# Exploring a minibinder for a Bacillaceae flagellar protein

The target is a flagellar protein from Bacillaceae.

Target sequence: MENGIEKLKHLPLSLYRPIQKKQNDTSFQTLFQEKLTISKHARARLDERNIVISDEKWNLMEDRLSEAKQKGIQDALFLSNEGAFIISVKNSTLITAMNRKEAASQIFTNINGTILLD

Starting minibinder sequence: SEEEEIKKLIKEQIKFMKKIAKDMEDELKEELEKLIEKYEDKVENKKEINKLWRKFIDIFMKYDKKNEKKQ

Computed backbone of the complex, before any changes:
């Protein structure tokens, strides 16, 4: 059984609009690993809020960044047990971070999409 | 209706943007708040709110690069 279709059922509404371009004719099936930069502001927020991102989680975030770029997503909210991460996909940059308590009190509007890390 | 749902989503996005801006340093905060004030009543669809968000991020990136030079 293929799980790809079920995963699409669970995507936020903002991600259902138009994945109509099924073409990956750029560089013949080349997957690019993007590096995620931490802005100075986000660095300060991670420190202040004691948000620790493991190397494993960081690598996952970079994989998801690469996937988001391929899908034409320009900005995203990455959501994990450690917190919520606001990502500029276009700039490959972490803009800011909220810990789990702070994230739980927010209403997230899914500007361009929400990506679950776990 | 569909139009009412879009207007509601835009208002919630703008509230979220204001909350992020308040968490920024004074100069960056002020510039982001001025951007939102300038456009919040003019944004009526998904394309326009996405464009406003990109302007928001462009301002953020300008200030982030500026602070890097002081390092």
């Amino acid at each position: 059984m293929e799980n790809g279709i079920e995963k699409l059922k669970h995507l936020p509404l903002s991600l259902y609009r138009p994945i109509q371009k099924k073409q990956n004719d750029t560089s013949f099936q080349t997957l690019f690993q993007e590096k995620l930069t931490i802005s100075k502001h986000a660095r300060a927020r991670l420190d202040e809020r004691n948000i620790v991102i493991s190397d494993e989680k960081w690598n996952l975030m970079e994989d998801r960044l690469s996937e988001a770029k391929q899908k034409g997503i320009q900005d995203a909210l990455f959501l994990s047990n450690e917190g919520a991460f606001i990502i500029s996909v276009k700039n490959s940059t972490l803009i800011t971070a909220m810990n789990r308590k702070e994230a739980a009190s927010q209403i997230f509007t899914n500007i361009n999409g929400t990506i679950l890390l776990d | 209706s569909e139009e009412e749902e879009i207007k509601k989503l835009i208002k919630e996005q703008i509230k979220f943007m204001k909350k992020i801006a308040k968490d920024m340093e004074d100069e960056l905060k002020e510039e982001l708040e001025k951007l939102i004030e300038k456009y919040e009543d003019k944004v009526e669809n998904k394309k326009e709110i996405n464009k406003l968000w990109r302007k928001f991020i462009d301002i953020f990136m300008k200030y982030d690069k500026k602070n890097e030079k002081k390092q």

The structures and binding effects described here may be plausible, but all are computed rather than measured.

## 1. Asp23Thr/Phe60Trp/Asn67Tyr

In the starting binder, our first working design, Asp23 forms salt bridges with target Arg45 and Arg49. Binder Phe60 rests against target Ser39, His41 and Ile95, while Asn67 grazes target Lys40. What happens when the acid becomes threonine and the other two become large aromatics?

Result: Computed binding goes down sharply, and no reliable bound arrangement emerges. Lost charge pairing or crowding could be responsible, but the three substitutions cannot be separated.

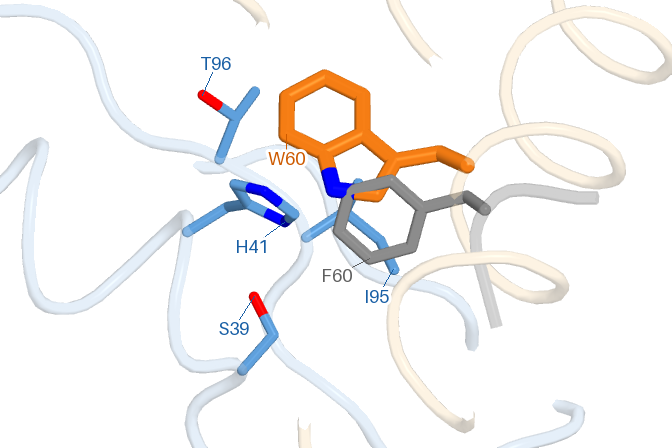
Phe60Trp near target Ser39, His41, Ile95 and Thr96, with the old side chain gray, the new one orange and target residues blue. Here and below, any dashes link polar atoms that lie close in one sampled model; the text counts only contacts that most of the models share.

## 2. Glu68Pro

Glu68 lies in a loop near the binder's end and only brushes target Lys40. Does a rigid, uncharged proline make a difference?

Result: The predicted effect is about neutral, so the working design stays. Pro68 makes no lasting contact, while binder Lys19 now meets target Glu102. The glutamate probably contributes little.

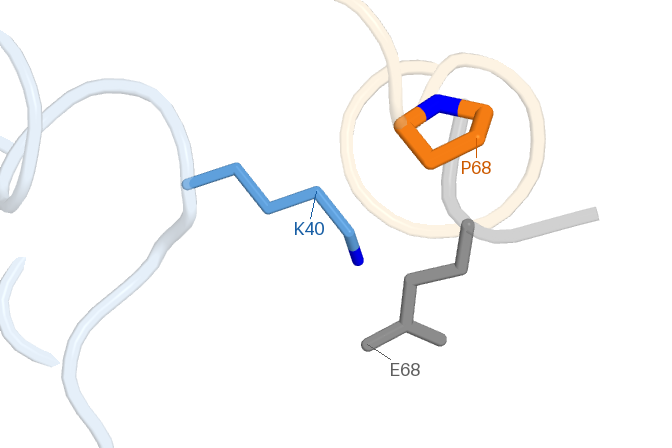
Glu68Pro beside target Lys40, with the old binder laid onto the new pose.

## 3. Phe60Asp

Binder Phe60, in helix 3, sets its ring against target Ser39, His41 and Ile95. Can a small acid take its place?

Result: This candidate is far inferior by the score and cannot be placed confidently on the target. Aspartate probably leaves a gap and brings a charge, costly to bury, beside hydrophobic target Ile95.

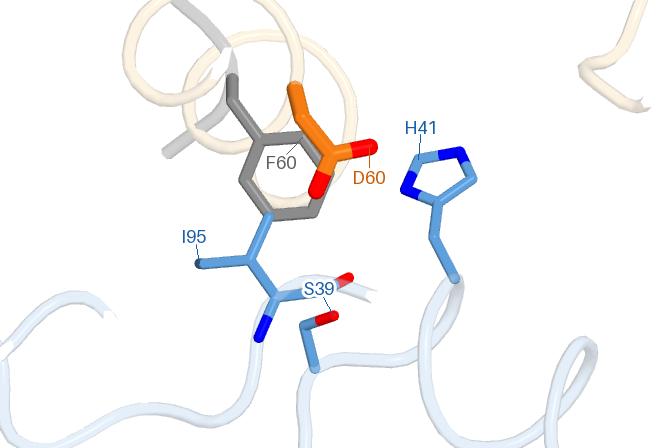
Phe60Asp with target Ser39, His41 and Ile95.

## 4. Met61Leu/Asp64Asn

Also in helix 3, binder Met61 lies against target Asn91 and Thr93. Binder Asp64 touches target Ser39 and hydrogen-bonds to the backbone of target Lys40. How do two conservative substitutions fare?

Result: The pair is predicted to impair binding severely, leaving no dependable pose. Branched leucine may fit differently from flexible methionine, or neutral asparagine may accept the hydrogen bond less well.

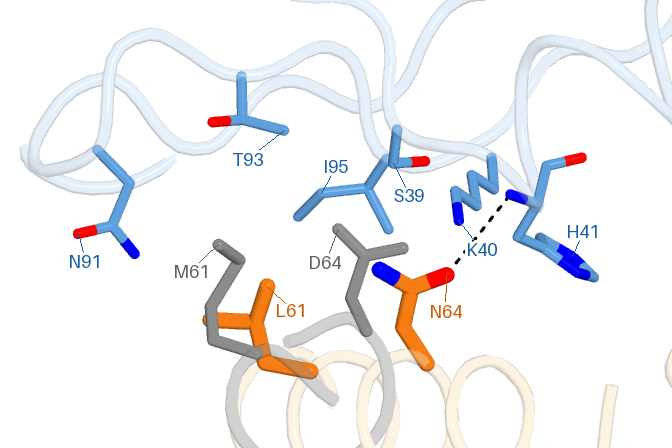
Met61Leu/Asp64Asn near target Ser39, Lys40, Asn91 and Thr93.

## 5. Lys19Arg/Ile20His/Trp53Gln

In binder helix 1, Lys19 skims target Gln106 and Ile20 has no regular partner. In helix 3, Trp53 covers target Asp75 and Ile86 and hydrogen-bonds to that aspartate. What follows from placing polar side chains at all three sites?

Result: The predicted effect is strongly negative, and the binding mode is uncertain. Losing tryptophan is a plausible cause, since glutamine cannot replace its broad ring, though the other substitutions may contribute.

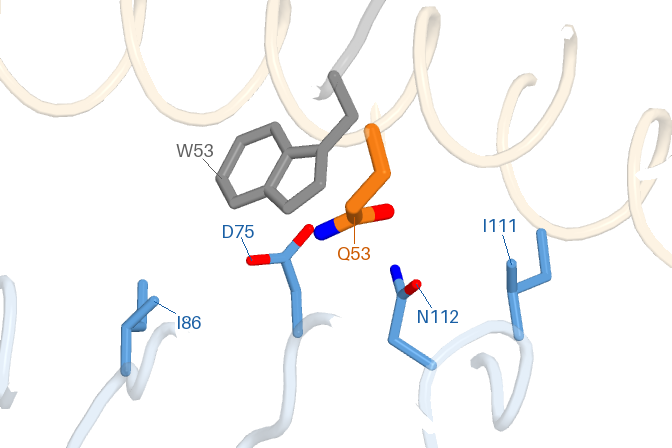
Trp53Gln with target Asp75, Ile86, Ile111 and Asn112.

## 6. Glu12Gln/Ile57Ala/Glu68Arg

Binder Ile57, in helix 3, presses against target Ile95. Binder Glu12 and Glu68 lightly touch target Ile107 and Lys40, respectively. What if the isoleucine shrinks and both acids are replaced?

Result: Computed binding goes down, with no trustworthy pose to inspect. Alanine may leave target Ile95 poorly covered, and the new arginine could repel target Lys40.

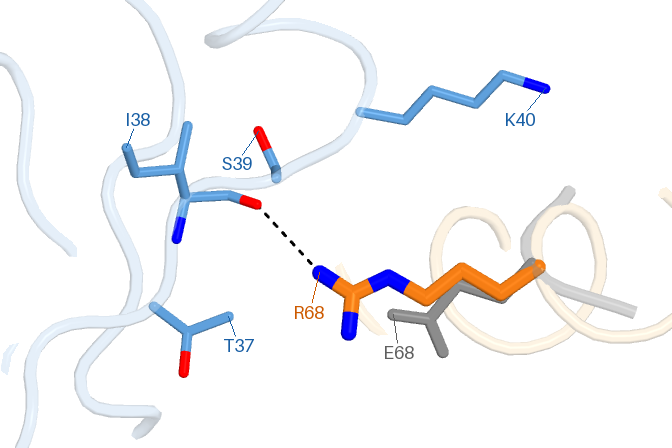
Glu68Arg near target Thr37, Ile38, Ser39 and Lys40.

## 7. Met61Arg

Binder Met61 contacts two polar target residues, Asn91 and Thr93. How does arginine suit these neighbors?

Result: It is predicted to impair binding greatly, and the complex is no longer modelled with confidence. The site may need a snug, uncharged side chain despite its polar surroundings.

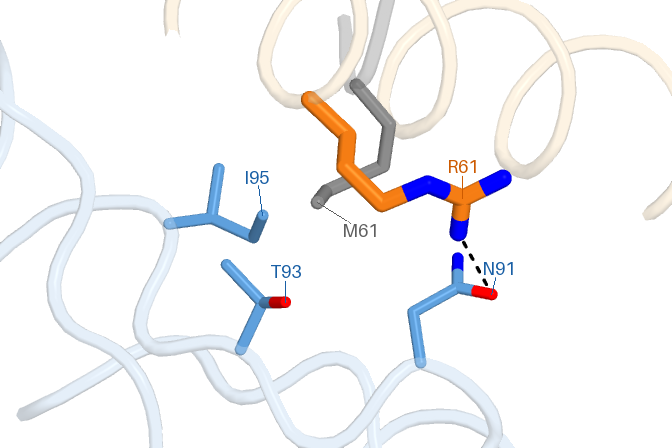
Met61Arg with target Asn91, Thr93 and Ile95.

## 8. Phe60Leu

Binder Phe60 offers an aromatic surface to target Ser39, His41 and Ile95. Can leucine, also hydrophobic, do the same job?

Result: By the score, leucine is far inferior, and no convincing pose remains. Hydrophobicity alone seems insufficient. The size and flat face of the ring probably matter, perhaps especially against target His41.

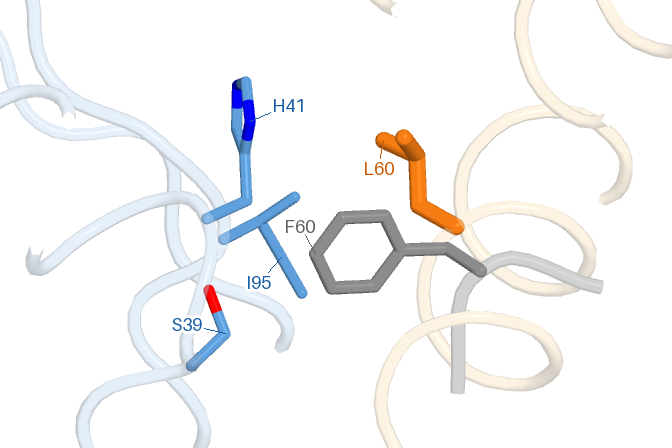
Phe60Leu beside target Ser39, His41 and Ile95.

## 9. Glu12Arg/Arg54Met/Asp64Tyr

Binder Glu12 grazes target Ile107, and binder Arg54 brushes target Gln74 and Asp75. Binder Asp64 engages target Ser39 and the Lys40 backbone. What comes of reversing the first charge and removing the other two?

Result: Computed binding goes down steeply, and the binder's placement is unresolved. Bulky tyrosine is unlikely to reproduce aspartate's hydrogen bond, although this candidate does not isolate that effect.

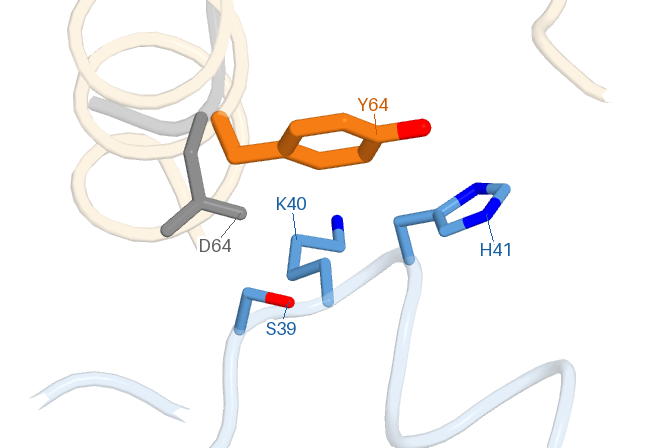
Asp64Tyr near target Ser39, Lys40 and His41, with the variant laid onto the earlier design's pose.

## 10. Ile49Val/Arg54Lys

In binder helix 3, Ile49 has no consistent target contact, while Arg54 just reaches target Gln74 and Asp75. What do smaller side chains of similar chemistry do?

Result: The predicted effect is positive, and this becomes the working design. Neither Val49 nor Lys54 holds a steady contact with the target, so their contacts do not explain the gain.

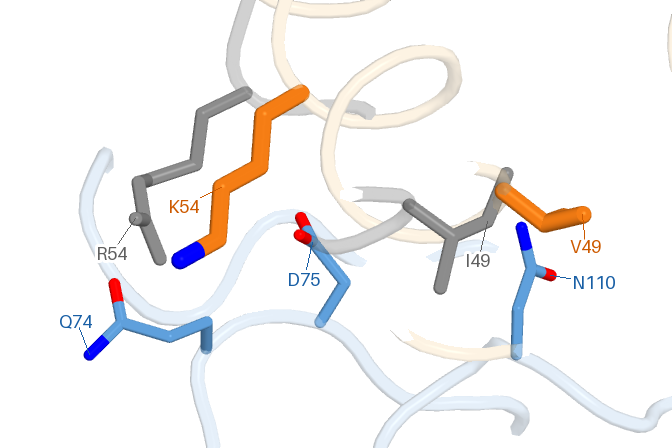
Ile49Val/Arg54Lys with target Gln74, Asp75 and Asn110.

## 11. Val49Thr/Ile57Trp

Binder Val49 has no firm partner, whereas Ile57 sits against target Ile95. How does the design respond to a polar residue at the first site and a large ring at the second?

Result: This candidate is inferior by the score. Binder Thr49 stays unengaged and Trp57 reaches target Asp75, Ser88 and Ile95, but the pose shifts and binder Trp53 loses target Ile86. The extra bulk may gain its contacts at the expense of existing packing.

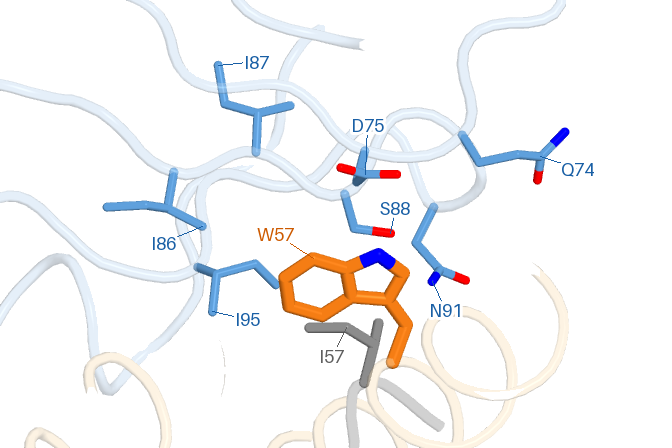
Ile57Trp among target Asp75, Ile86, Ser88 and Ile95.

## 12. Trp53Asp/Asn67Phe

In the working design, Trp53 lies against target Asp75 and Ile86, and Asn67 makes a backbone hydrogen bond to target Lys40. What if helix 3 loses one aromatic and gains another farther along?

Result: The predicted effect is heavily negative, with no credible complex. Aspartate would remove the ring's packing and could repel target Asp75, though the phenylalanine's share is unknown.

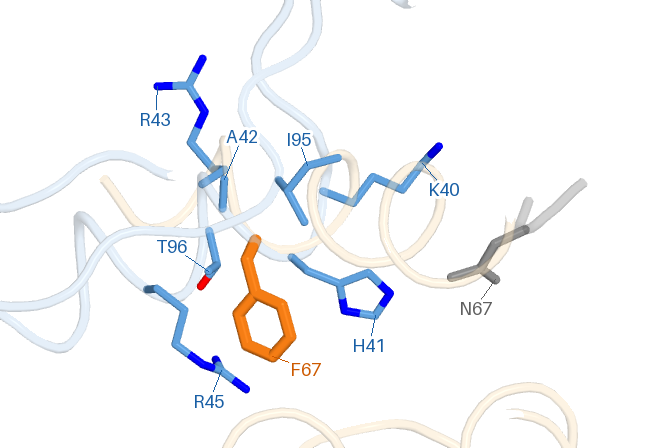
Asn67Phe near target Lys40, His41 and Arg45, with the variant laid onto the earlier design's pose.

## 13. Lys19Ala/Lys65Leu

Binder Lys19 now rests on target Glu102 and forms a salt bridge with it. Binder Lys65, in helix 3, has no stable contact. Can both become nonpolar?

Result: The substitutions are predicted to impair binding. Binder Ala19 merely skims target Gln106 and Leu65 finds no partner, although binder Asp23 gains packing against target Arg45. The lost salt bridge is the likeliest cost.

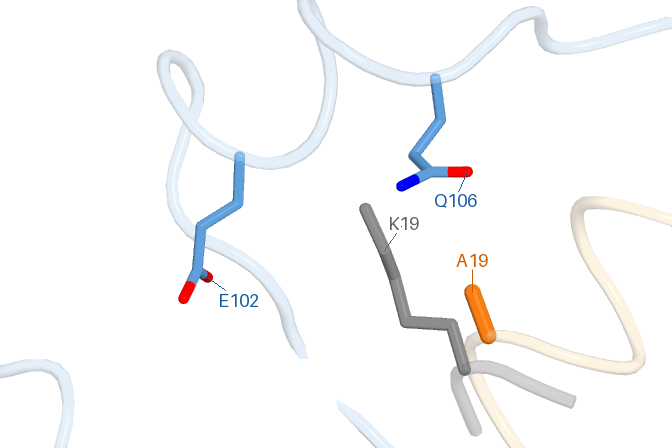
Lys19Ala with target Glu102 and Gln106.

## 14. Phe60Ile

Binder Phe60 still meets target Ser39, His41 and Ile95. How does isoleucine, branched closer to the backbone than leucine, perform here?

Result: Computed binding goes down by a wide margin, and no pose is convincing. Together with the leucine and aspartate candidates, this suggests that the site depends on phenylalanine's shape.

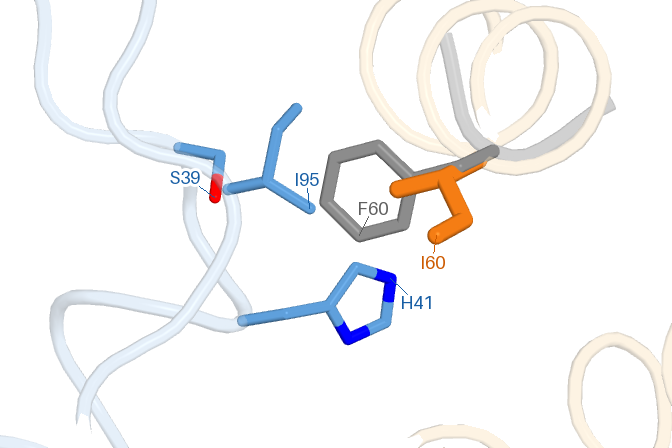
Phe60Ile near target Ser39, His41 and Ile95.

## 15. Asp23Ser

At the end of helix 1, binder Asp23 pairs with target Arg45 and Arg49. Can a neutral hydroxyl stand in for its carboxylate?

Result: Serine is far inferior by the score and leaves the binding mode undefined. Because this substitution comes alone, it points to the negative charge as an important anchor at the two arginines.

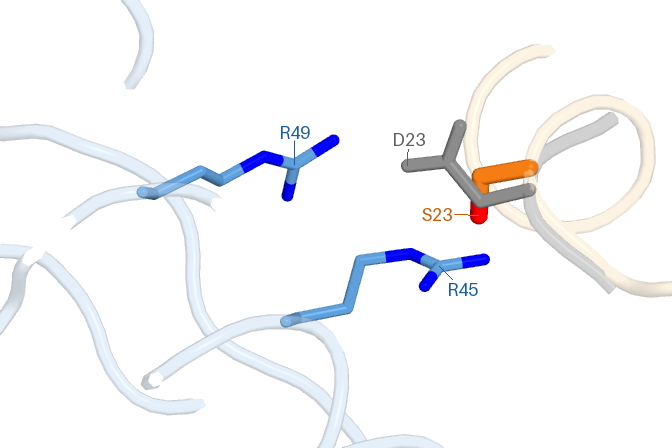
Asp23Ser beside target Arg45 and Arg49, with the variant laid onto the earlier design's pose.

## 16. Ile20Met/Val49Ile/Lys54His

Binder Ile20 makes only glancing contact with target Thr96, while Val49 and Lys54 have no steady partners. What happens with methionine at 20, the original isoleucine at 49 and histidine at 54?

Result: The combination is predicted to improve binding and becomes the working design. Binder Met20 settles against target Thr96, Ile49 brushes target Asn110, and His54 hydrogen-bonds to target Asp75.

Elsewhere, binder Gln13 gains a hydrogen bond to target Thr109, binder Trp53 trades packing against target Asp75 for Asn110, and binder Asp23 loses its salt bridge to target Arg45. Methionine's reach and histidine's hydrogen bond may both help, but neither is tested alone.

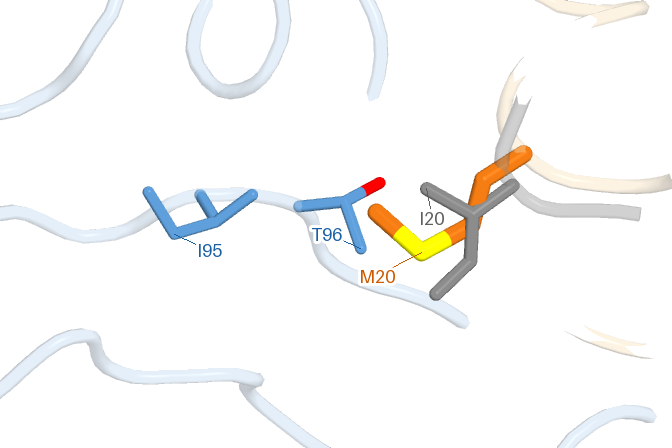
Ile20Met with target Ile95 and Thr96.

## 17. Met24Ala

Binder Met24, in the loop after helix 1, leans on target His41. What does trimming it to a methyl group do?

Result: Computed binding goes up substantially, making this the working design. Ala24 only grazes target His41 and Arg45, but neighboring binder Asp23 regains its salt bridge to that arginine and adds a backbone hydrogen bond to it. Binder Leu9 gains a backbone hydrogen bond to target Thr109, while binder Phe60 loses contact with target Ser39. The smaller residue may give helix 1 room to seat better.

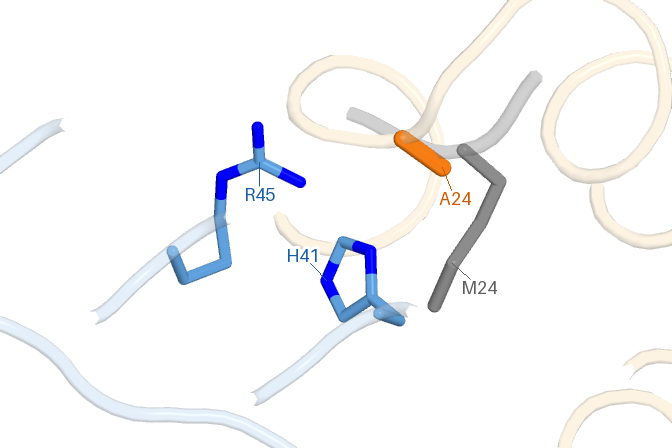
Met24Ala beside target His41 and Arg45.

## 18. Leu9Val/Asp23Tyr/Asp64Tyr

Binder Leu9 engages target Thr109. Binder Asp23 bridges target Arg45 and Arg49 but lies near the like charge of target Glu48, and binder Asp64 holds target Ser39 and Lys40. How do a shorter hydrophobe and two tyrosines compare?

Result: The predicted effect is large and negative, without a reliable pose. Any relief from repulsion is probably outweighed by losing both aspartates' interactions. Valine, which favors helices less than leucine, may add to the cost.

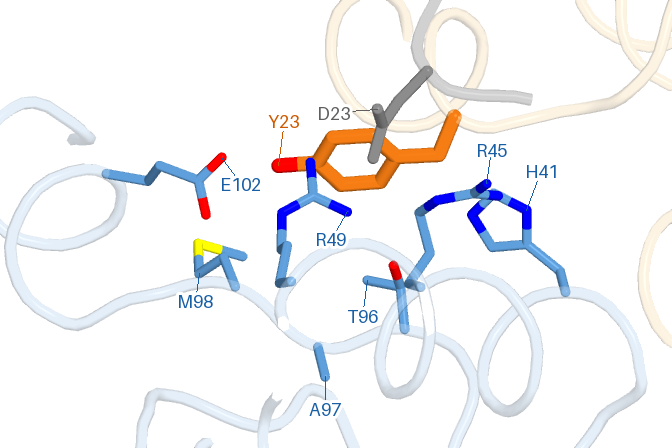
Asp23Tyr near target His41, Arg45 and Arg49, with the variant laid onto the earlier design's pose.

## 19. Leu28Tyr/Tyr63Met

Binder Leu28, in helix 2, contacts target His41, and binder Tyr63, in helix 3, lies against target Lys40. What if the first gains a ring and the second loses one?

Result: This pair is predicted to impair binding markedly. Binder Tyr28 scarcely reaches target Lys40 and His41, and Met63 has no lasting contact. Binder Glu27 gains a salt bridge to target Lys40, while binder Asp23 loses both its bridge to target Arg45 and its proximity to target Glu48. The new charge pair apparently cannot make up for the lost interactions.

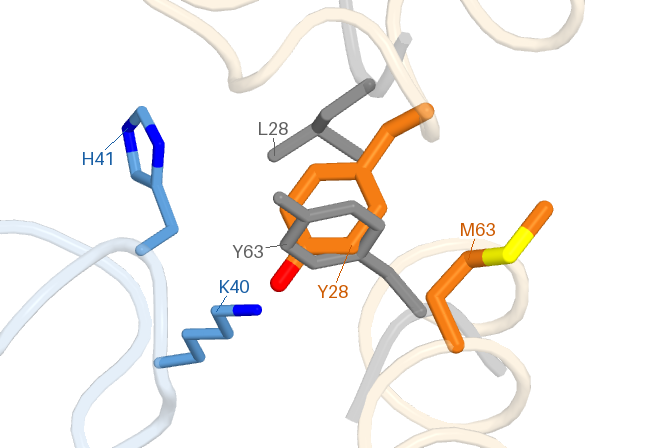
Leu28Tyr/Tyr63Met with target Lys40 and His41.

## The final design

Candidate 17 is the best overall, far superior to the start by the score and with a confidently predicted interface. Relative to the starting binder, it carries Ile20Met/Met24Ala/Arg54His.

Final sequence: SEEEEIKKLIKEQIKFMKKMAKDAEDELKEELEKLIEKYEDKVENKKEINKLWHKFIDIFMKYDKKNEKKQ

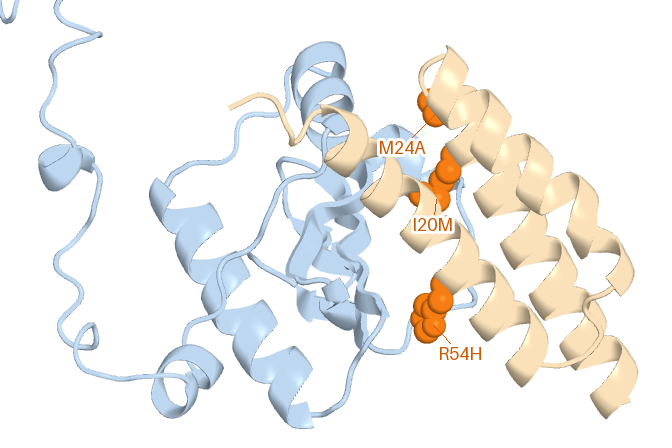
The whole final complex, with the target pale blue, the binder pale orange and side chains that differ from the start as orange spheres.

## What this target wants from a binder

The predictions most clearly favor aspartate at binder position 23 facing target Arg45 and Arg49, phenylalanine at 60 against target His41 and Ile95, and a small alanine at 24. At 61, they prefer methionine to arginine against target Asn91 and Thr93.

Combined substitutions give less direct support to the rest. For packing, the predictions favor binder Trp53 on target Ile86, Ile57 on target Ile95, Met20 on target Thr96, Leu28 on target His41 and Tyr63 on target Lys40. For hydrogen bonds, they favor binder Asp64 at the target Lys40 backbone and His54 at target Asp75. Binder Phe16 covers target Ile86, Met98, Gln106 and Phe108, but is never varied.

The models argue against neutralizing binder Asp23, replacing the Phe60 ring with an acid or a branched hydrophobe, and, more tentatively, making position 53 small and polar or greatly resizing position 57. They favor side chains that leave room for their neighbors' interactions, even when that means making less contact themselves.